A lone tryptophan marked this site on a YbgC/FadM family acyl-CoA thioesterase, near the start of a stretch of β-strand flanked by a helix and loops. A 63-residue minibinder was mutated against it in successive rounds. All structures and outcomes here were predicted by computation, and none was checked in the laboratory.

Target sequence: MAHRLRRKIYYHDTDAGGVVYYANYLKHFEEARTEFLADNGVDINMLMQKGIWFVVKGIEVNYRKPARYSDLIDISTGITKLKHVSIDFLQEARKGDELLVSARTVLVCVDSGFRACQIPEEVEECLRK

Starting binder: SSRLRRAAEEVAEFLARQNGNARLLSLEIESDNRARIRLETPSGSEIDIRVSFDGGKLRFYSS

Folding the sequences together gives this model.
């Protein structure tokens, strides 16, 4: 299932050279994952209140081309693998048809002690549709 | 390099927030393209993060 989130690049996103900070993409991708999950019926805030978190276990980001102030970026989000304790995502940031940045992210489900735990069955069911 | 240091600092801040506002224990630049970040979660667990930034590719993994 694919999801798109459109964002505009603002001045505060960019460094002195006028290009988006590398780590700002981490924030943009995190926002997009949150919206993807919400659109699939998974409310991260509700899970947190139940002592369940999703944390980034690892990420690989490929910065192919820069984005600049006032660019309009489409961020696509999709799940590539769903395991009992983790979710693998593929995310891409595009300016029109041009791929600027791609990311592969592994989220791990953890409990309040930050130990790996099983993703609740109802959450898995929401994400397998 | 300055790009690696900046990226590692931003990764550390991002992951600290994601891990319950974990406390930064250390950030060490190991080479021109590798860094190590250590965080302490509120529960006292330590997260060890290896960061690499080479050829336009940023990777980090926690253990």
């Amino acid at each position: 299932m694919a999801h798109r989130l459109r964002r505009k690049i603002y001045y505060h996103d960019t460094d002195a050279g006028g290009v988006v900070y590398y780590a700002n993409y981490l924030k943009h991708f995190e926002e997009a994952r949150t919206e993807f999950l919400a659109d699939n019926g998974v409310d991260i805030n509700m899970l947190m209140q139940k002592g369940i978190w999703f944390v980034v276990k690892g990420i690989e980001v490929n910065y192919r081309k820069p984005a600049r102030y006032s660019d309009l970026i489409d961020i696509s989000t999709g799940i590539t693998k769903l395991k009992h304790v983790s979710i693998d995502f593929l995310q891409e940031a595009r300016k029109g048809d041009e791929l600027l940045v791609s990311a592969r992210t592994v989220l791990v489900c953890v409990d309040s002690g930050f130990r790996a735990c099983q993703i609740p069955e109802e959450v898995e069911e929401c994400l397998r549709k | 390099s300055s790009r690696l240091r900046r990226a590692a600092e931003e990764v550390a801040e991002f992951l600290a927030r994601q891990n319950g506002n974990a406390r930064l224990l250390s950030l060490e630049i190991e080479s021109d393209n590798r860094a190590r970040i250590r965080l302490e979660t509120p529960s006292g667990s330590e997260i060890d993060i290896r960061v690499s930034f080479d050829g336009g590719k940023l990777r980090f993994y926690s253990s």

In the first working design, binder strand 4 paired with the target backbone from Lys57 to Tyr63. Binder helix 1 lay along the target's Tyr21 to Glu30, and a binder loop reached the target's Phe114.

## Round 1

Val11Lys, Phe53Tyr, Leu58Tyr and Ser62Pro together gave a much lower predicted affinity. The variant could not be placed reliably, so its contacts were unknown. Ser62 had hydrogen-bonded to the backbone of target Lys57, and proline, lacking a backbone NH, may have disrupted that pairing, although any of the four mutations could have contributed.

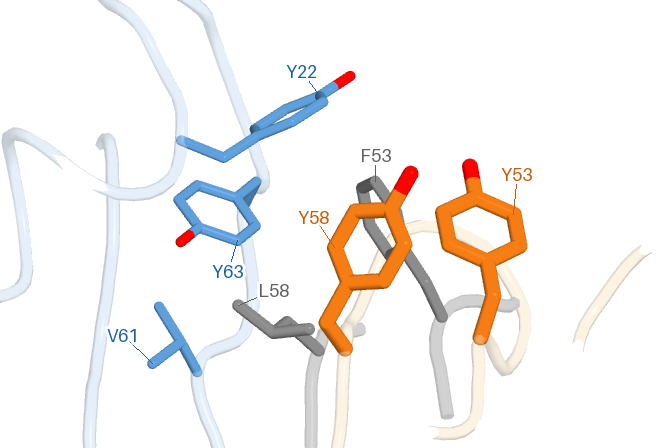
Leu58Tyr and Phe53Tyr overlaid on the earlier pose, with old side chains gray, new ones orange, and target Tyr22, Val61 and Tyr63 blue. These views use one predicted model apiece and draw its polar contacts as dashes; the text counts only contacts that most of the models share.

## Round 2

Arg59Lys left predicted affinity about the same and was not kept. Lysine still lay against target Glu60 but lost arginine's salt bridge, suggesting that this charge pair on strand 4 added little.

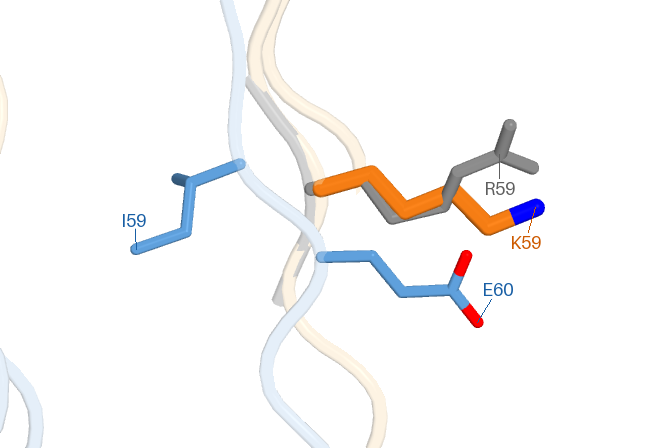
Arg59Lys beside target Ile59 and Glu60.

## Round 3

With Leu58Met, predicted affinity was lower. Methionine kept the backbone hydrogen bond to target Val61 and the packing against Tyr63, and also reached Leu26. However, binder Phe53 left target Tyr63 and binder Tyr61 left target Gly58, so the longer side chain may have unsettled its neighbors.

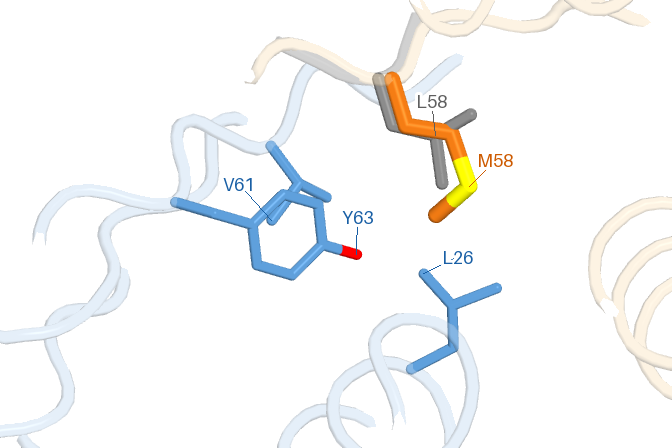
Leu58Met with target Leu26, Val61 and Tyr63.

## Round 4

Glu10Asp, in helix 1, gave a higher predicted affinity and entered the working design. The shorter acid still touched target Ala23 but no longer hydrogen-bonded to its backbone, and binder Phe14 lost contact with target Lys27. These losses did not explain the gain.

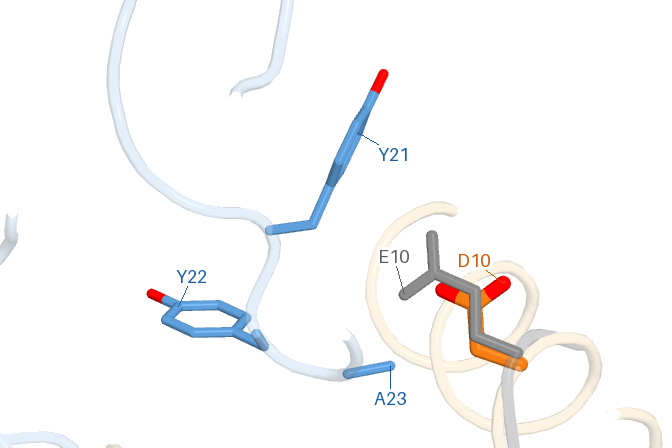
Glu10Asp near target Tyr21, Tyr22 and Ala23.

## Round 5

Phe14Gly lowered predicted affinity. The ring had extended from helix 1 onto target Leu26, Glu30 and Val56, whereas glycine only grazed Ala23 in an altered pose. Lost nonpolar packing and glycine's weak helix preference were both plausible causes.

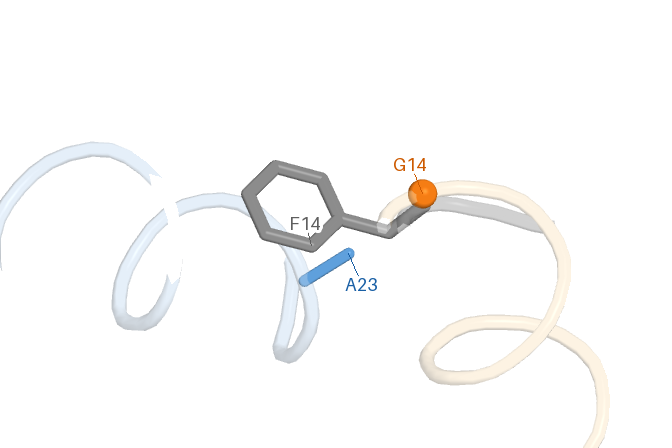
Phe14Gly near target Ala23, with the old binder overlaid on the new pose.

## Round 6

Arg3Lys, Leu15Ile, Asn19Ser and Leu58Val left predicted affinity essentially unchanged and were not carried forward. The binder shifted, and Lys3 lost arginine's hydrogen bond to target Tyr22. Ser19 and Val58 let go of target Phe114 and Val61, respectively. Ile15 touched target Leu26 as well as Val56, perhaps compensating in part.

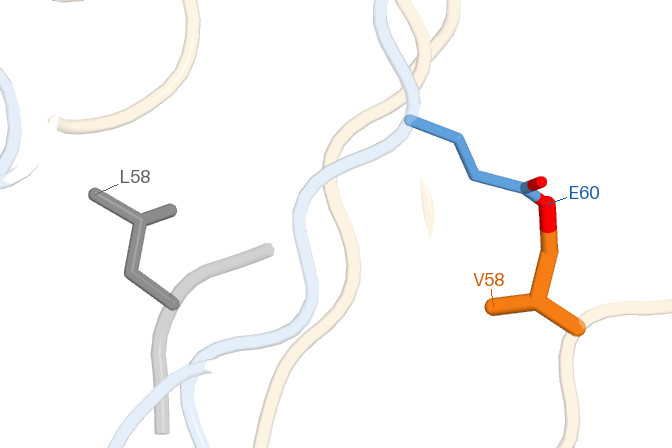
Leu58Val near target Glu60, with the old binder overlaid on the new pose.

## Round 7

After Arg17Phe and Leu58Phe, predicted affinity was lower. Position 17 made no lasting target contact in either form. In a changed pose, Phe58 lost the backbone bond to target Val61 and merely brushed Arg64, suggesting that the ring fitted poorly beside the paired strands.

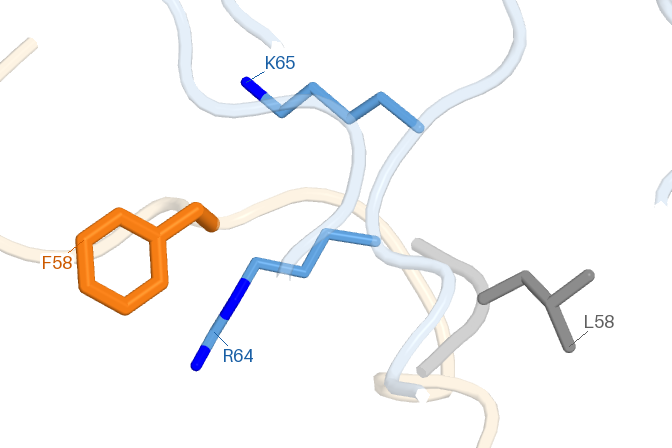
Leu58Phe near target Arg64 and Lys65, with the old binder overlaid on the new pose.

## Round 8

Gly20Met and Ile47Leu produced a higher predicted affinity, and both joined the working design. Loop residue Gly20 had scarcely reached target Phe114, but methionine lay against Trp53, Val55, Ser112 and Phe114. Leu47, in strand 3, also gained contact with Phe114, and binder Asn19 hydrogen-bonded to the backbone of target Val56. Covering this largely nonpolar patch probably helped, though neither mutation was tried alone.

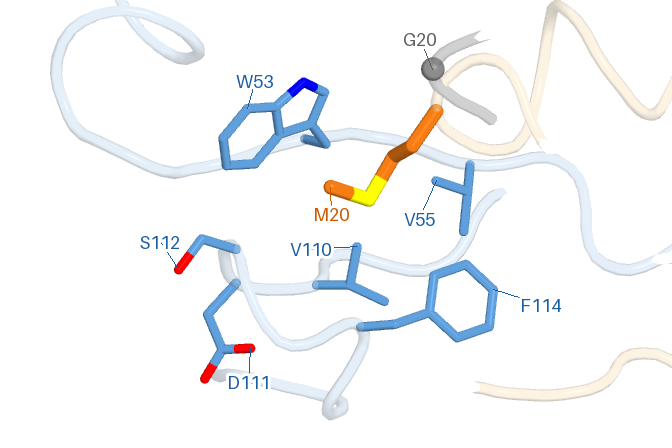
Gly20Met with target Trp53, Val55, Val110, Asp111, Ser112 and Phe114.

## Round 9

For Gln18Asn, Ser45Pro, Leu58Tyr and Phe60Ile, predicted affinity was far lower. Strand pairing persisted, Asn18 added a backbone bond to target Val56, and Pro45 stayed against target Phe114, but Ile60 did not reach target Leu26. Tyr58 now met target Tyr22, which lost its hydrogen bonds to binder Ala7 and Asp10. Crowding by the new ring was one possible explanation.

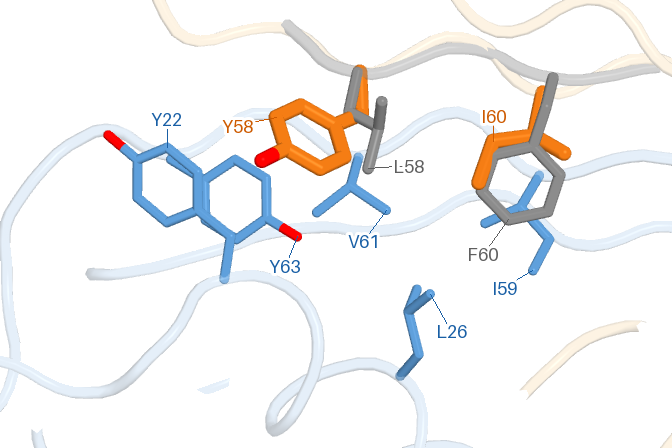
Leu58Tyr and Phe60Ile with target Tyr22, Leu26, Ile59, Val61 and Tyr63.

## Round 10

Met20Gly, Leu58Val, Phe60Val and Ser62Asp sharply lowered predicted affinity. The binder sat differently, and none of the four positions held a stable target contact. Losing both the packing around target Trp53 and the pairing with target Lys57, Ile59 and Val61 probably accounted for the large drop.

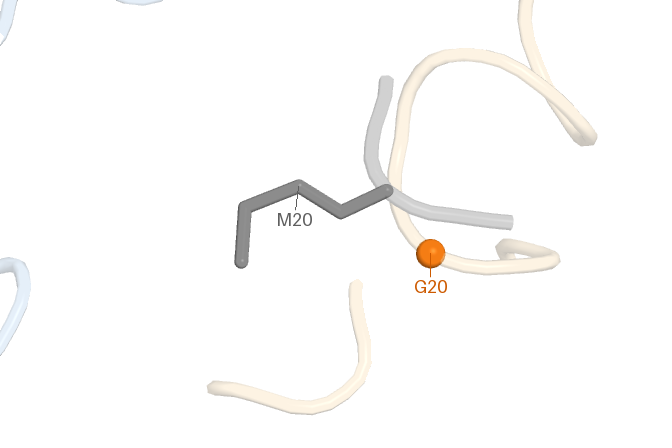
Met20Gly, with the old binder overlaid on the new pose and no target residue near enough to draw.

## Round 11

Phe60Ile alone made little difference to predicted affinity, and the working design kept phenylalanine. Isoleucine gave up target Leu26 but preserved the packing and backbone bond with target Ile59. An aromatic ring thus seemed dispensable here, and this mutation by itself could not explain round 9.

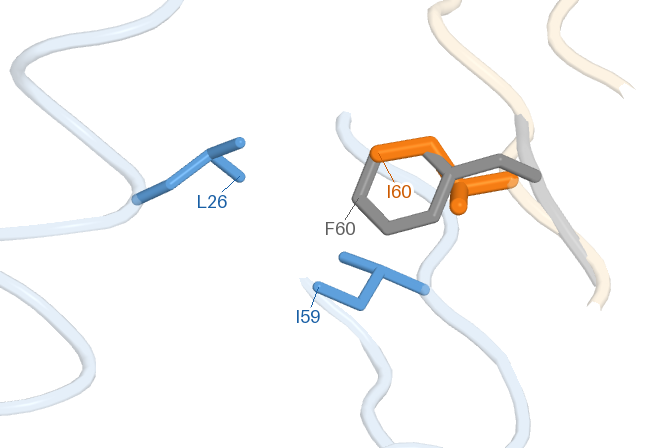
Phe60Ile beside target Leu26 and Ile59.

## Round 12

Ser43His with Ser45Val resulted in a much lower predicted affinity. Ser43, in a loop, had hydrogen-bonded to the backbone of target Gly113. Histidine instead leaned on target Phe114, with which Val45 kept only glancing contact. Binder hydrogen bonds to target Tyr22 and Val56 also disappeared. Small polar side chains may have suited this close approach to the target loop better.

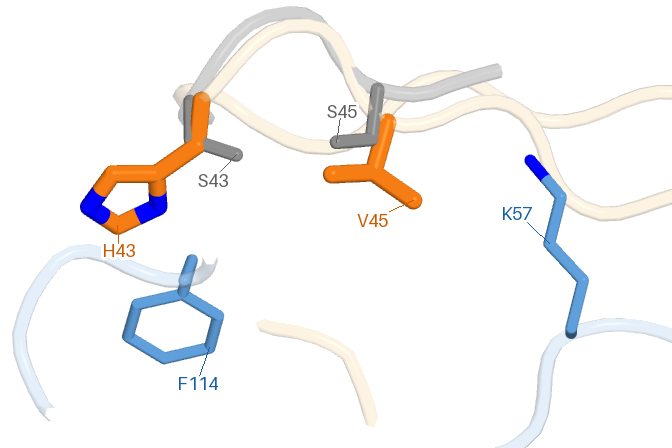
Ser43His and Ser45Val with target Lys57 and Phe114, the old binder overlaid on the new pose.

## Round 13

With Phe14Tyr and Leu58Ala, predicted affinity was far lower. Tyr14 retained target Leu26 and gained Lys27 but lost Glu30 and Ile59, while Ala58 disengaged from target Val61 and Tyr63. The added hydroxyl may have been hard to accommodate, or alanine too small to fill leucine's space, or both.

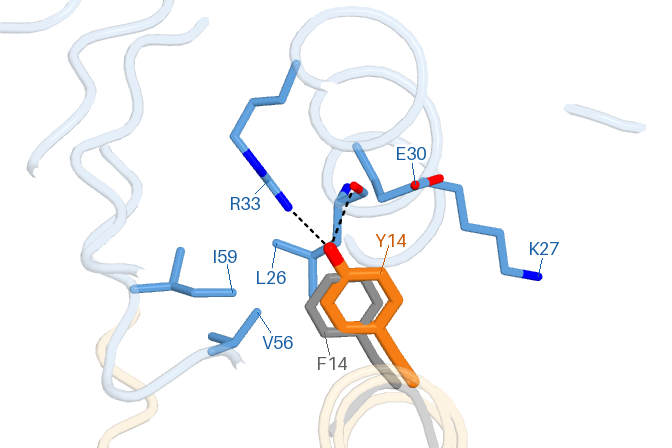
Phe14Tyr among target Leu26, Lys27, Glu30, Arg33, Val56 and Ile59.

## Round 14

Ala7Leu, Glu40Arg, Phe60Ile and Ser62Val led to a higher predicted affinity, and all four passed into the working design. Leu7 rested on target Ala23 rather than Tyr22, and position 40 stayed out of the interface. Ile60 remained paired with target Ile59. Val62 kept the backbone bonds to target Lys57, exchanging serine's side-chain hydrogen bond for packing. The β-branched isoleucine and valine may have stabilized strand 4, but the gain could not be assigned to one mutation.

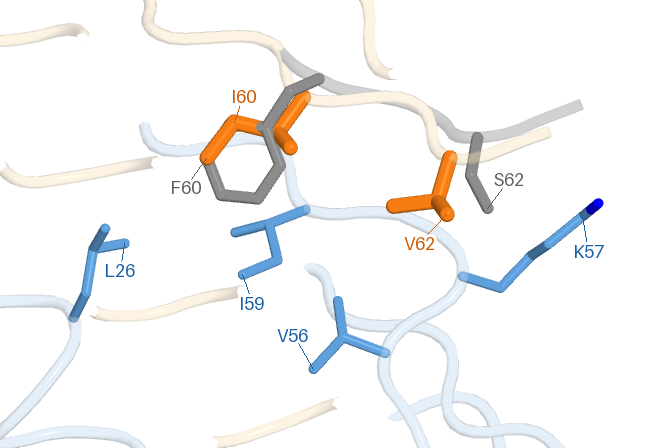
Phe60Ile and Ser62Val with target Leu26, Val56, Lys57 and Ile59.

## Round 15

Leu58Asn lowered predicted affinity. Asparagine preserved the backbone bond to target Val61 but lost leucine's packing against target Leu26 and Tyr63. This suggested that the position needed a nonpolar side chain in addition to strand pairing.

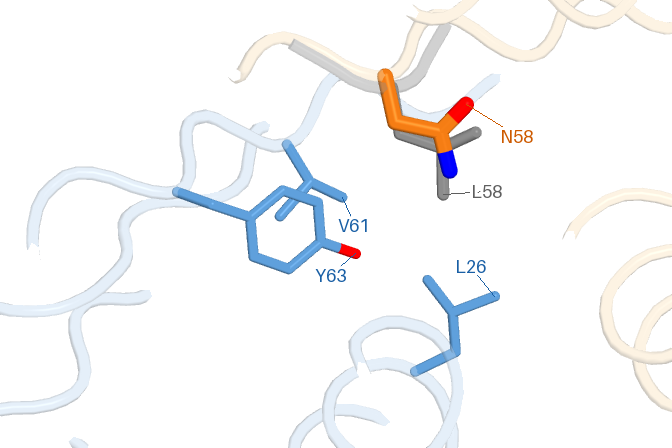
Leu58Asn with target Leu26, Val61 and Tyr63.

## Round 16

Val11Thr and Leu15Trp, both in helix 1, gave a lower predicted affinity. Position 11 still only skimmed target Leu26. Trp15 hydrogen-bonded to the backbone of target Val56 and spread along it to Ile59, while binder Ile60 lost its packing there and Val62 lost a hydrogen bond to target Lys57. The bulky indole may have intruded on the strand pairing.

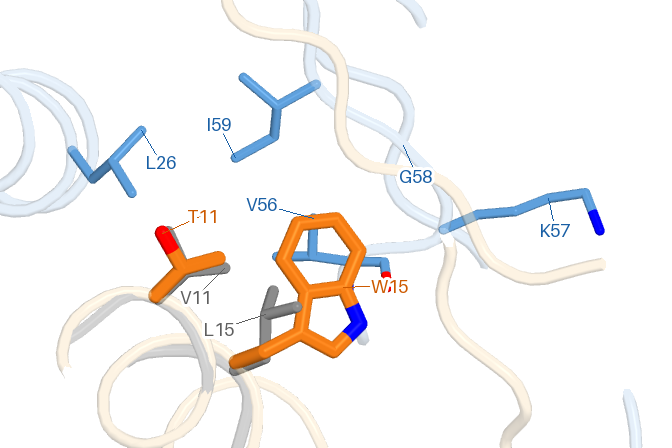
Leu15Trp and Val11Thr with target Leu26 and Val56 through Ile59.

## Round 17

When Arg3Tyr, Leu7Gln, Phe14Tyr and Ile60Phe were combined, predicted affinity was much lower. Tyr3 hardly reached target Asp15, Gln7 moved from target Ala23 to Tyr22, and Phe60 added contacts with target Val56 and Gly58. Tyr14 traded packing against target Lys27 and Glu30 for a hydrogen bond to Arg33, and binder Asp10 lost its bond to target Tyr21. As in round 13, Tyr14 was a plausible but unisolated cause.

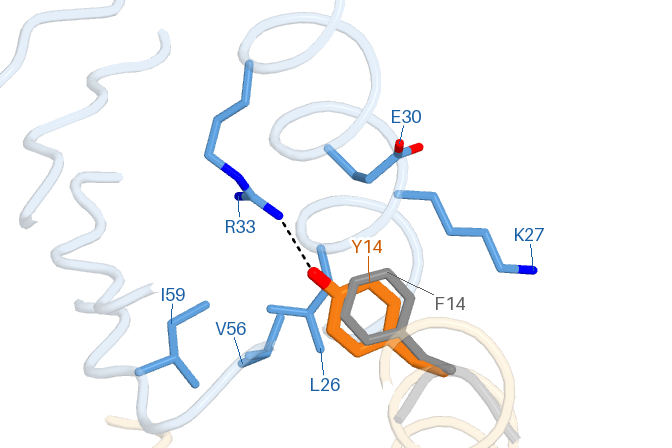
Phe14Tyr with target Leu26, Lys27, Glu30, Arg33, Val56 and Ile59.

## The design and its interface

The best design came from round 14, with a far higher predicted affinity than the start and a confidently modelled interface. It carried Ala7Leu, Glu10Asp, Gly20Met, Glu40Arg, Ile47Leu, Phe60Ile and Ser62Val.

Final binder: SSRLRRLAEDVAEFLARQNMNARLLSLEIESDNRARIRLRTPSGSELDIRVSFDGGKLRIYVS

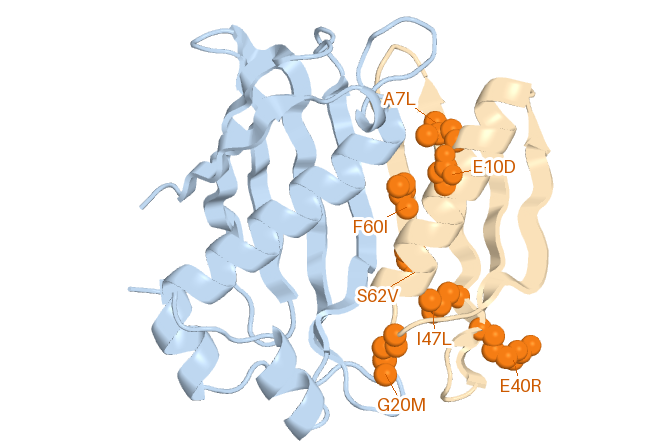
The whole final complex, with the target pale blue, the binder pale orange, and side chains that differ from the start as orange spheres.

The predictions favored a binder strand paired with target Lys57 to Tyr63 through the backbones of positions 56, 58, 60 and 62. Leucine was preferred to methionine or asparagine at 58, isoleucine and phenylalanine both served at 60, and valine at 62 belonged to an improved combination. On helix 1, they favored the shorter acid, aspartate, at 10 and phenylalanine at 14, against target Leu26 and Glu30. Around target Trp53 and Phe114, they favored nonpolar Met20 and Leu47 together, alongside small serines at 43 and 45.

They disfavored glycine at 14 and, on the weaker evidence of combined mutations, tyrosine at 14, tryptophan at 15, aromatic rings or alanine at 58, and proline or aspartate at 62. A larger side chain that gained contacts at its neighbors' expense could still lower predicted affinity.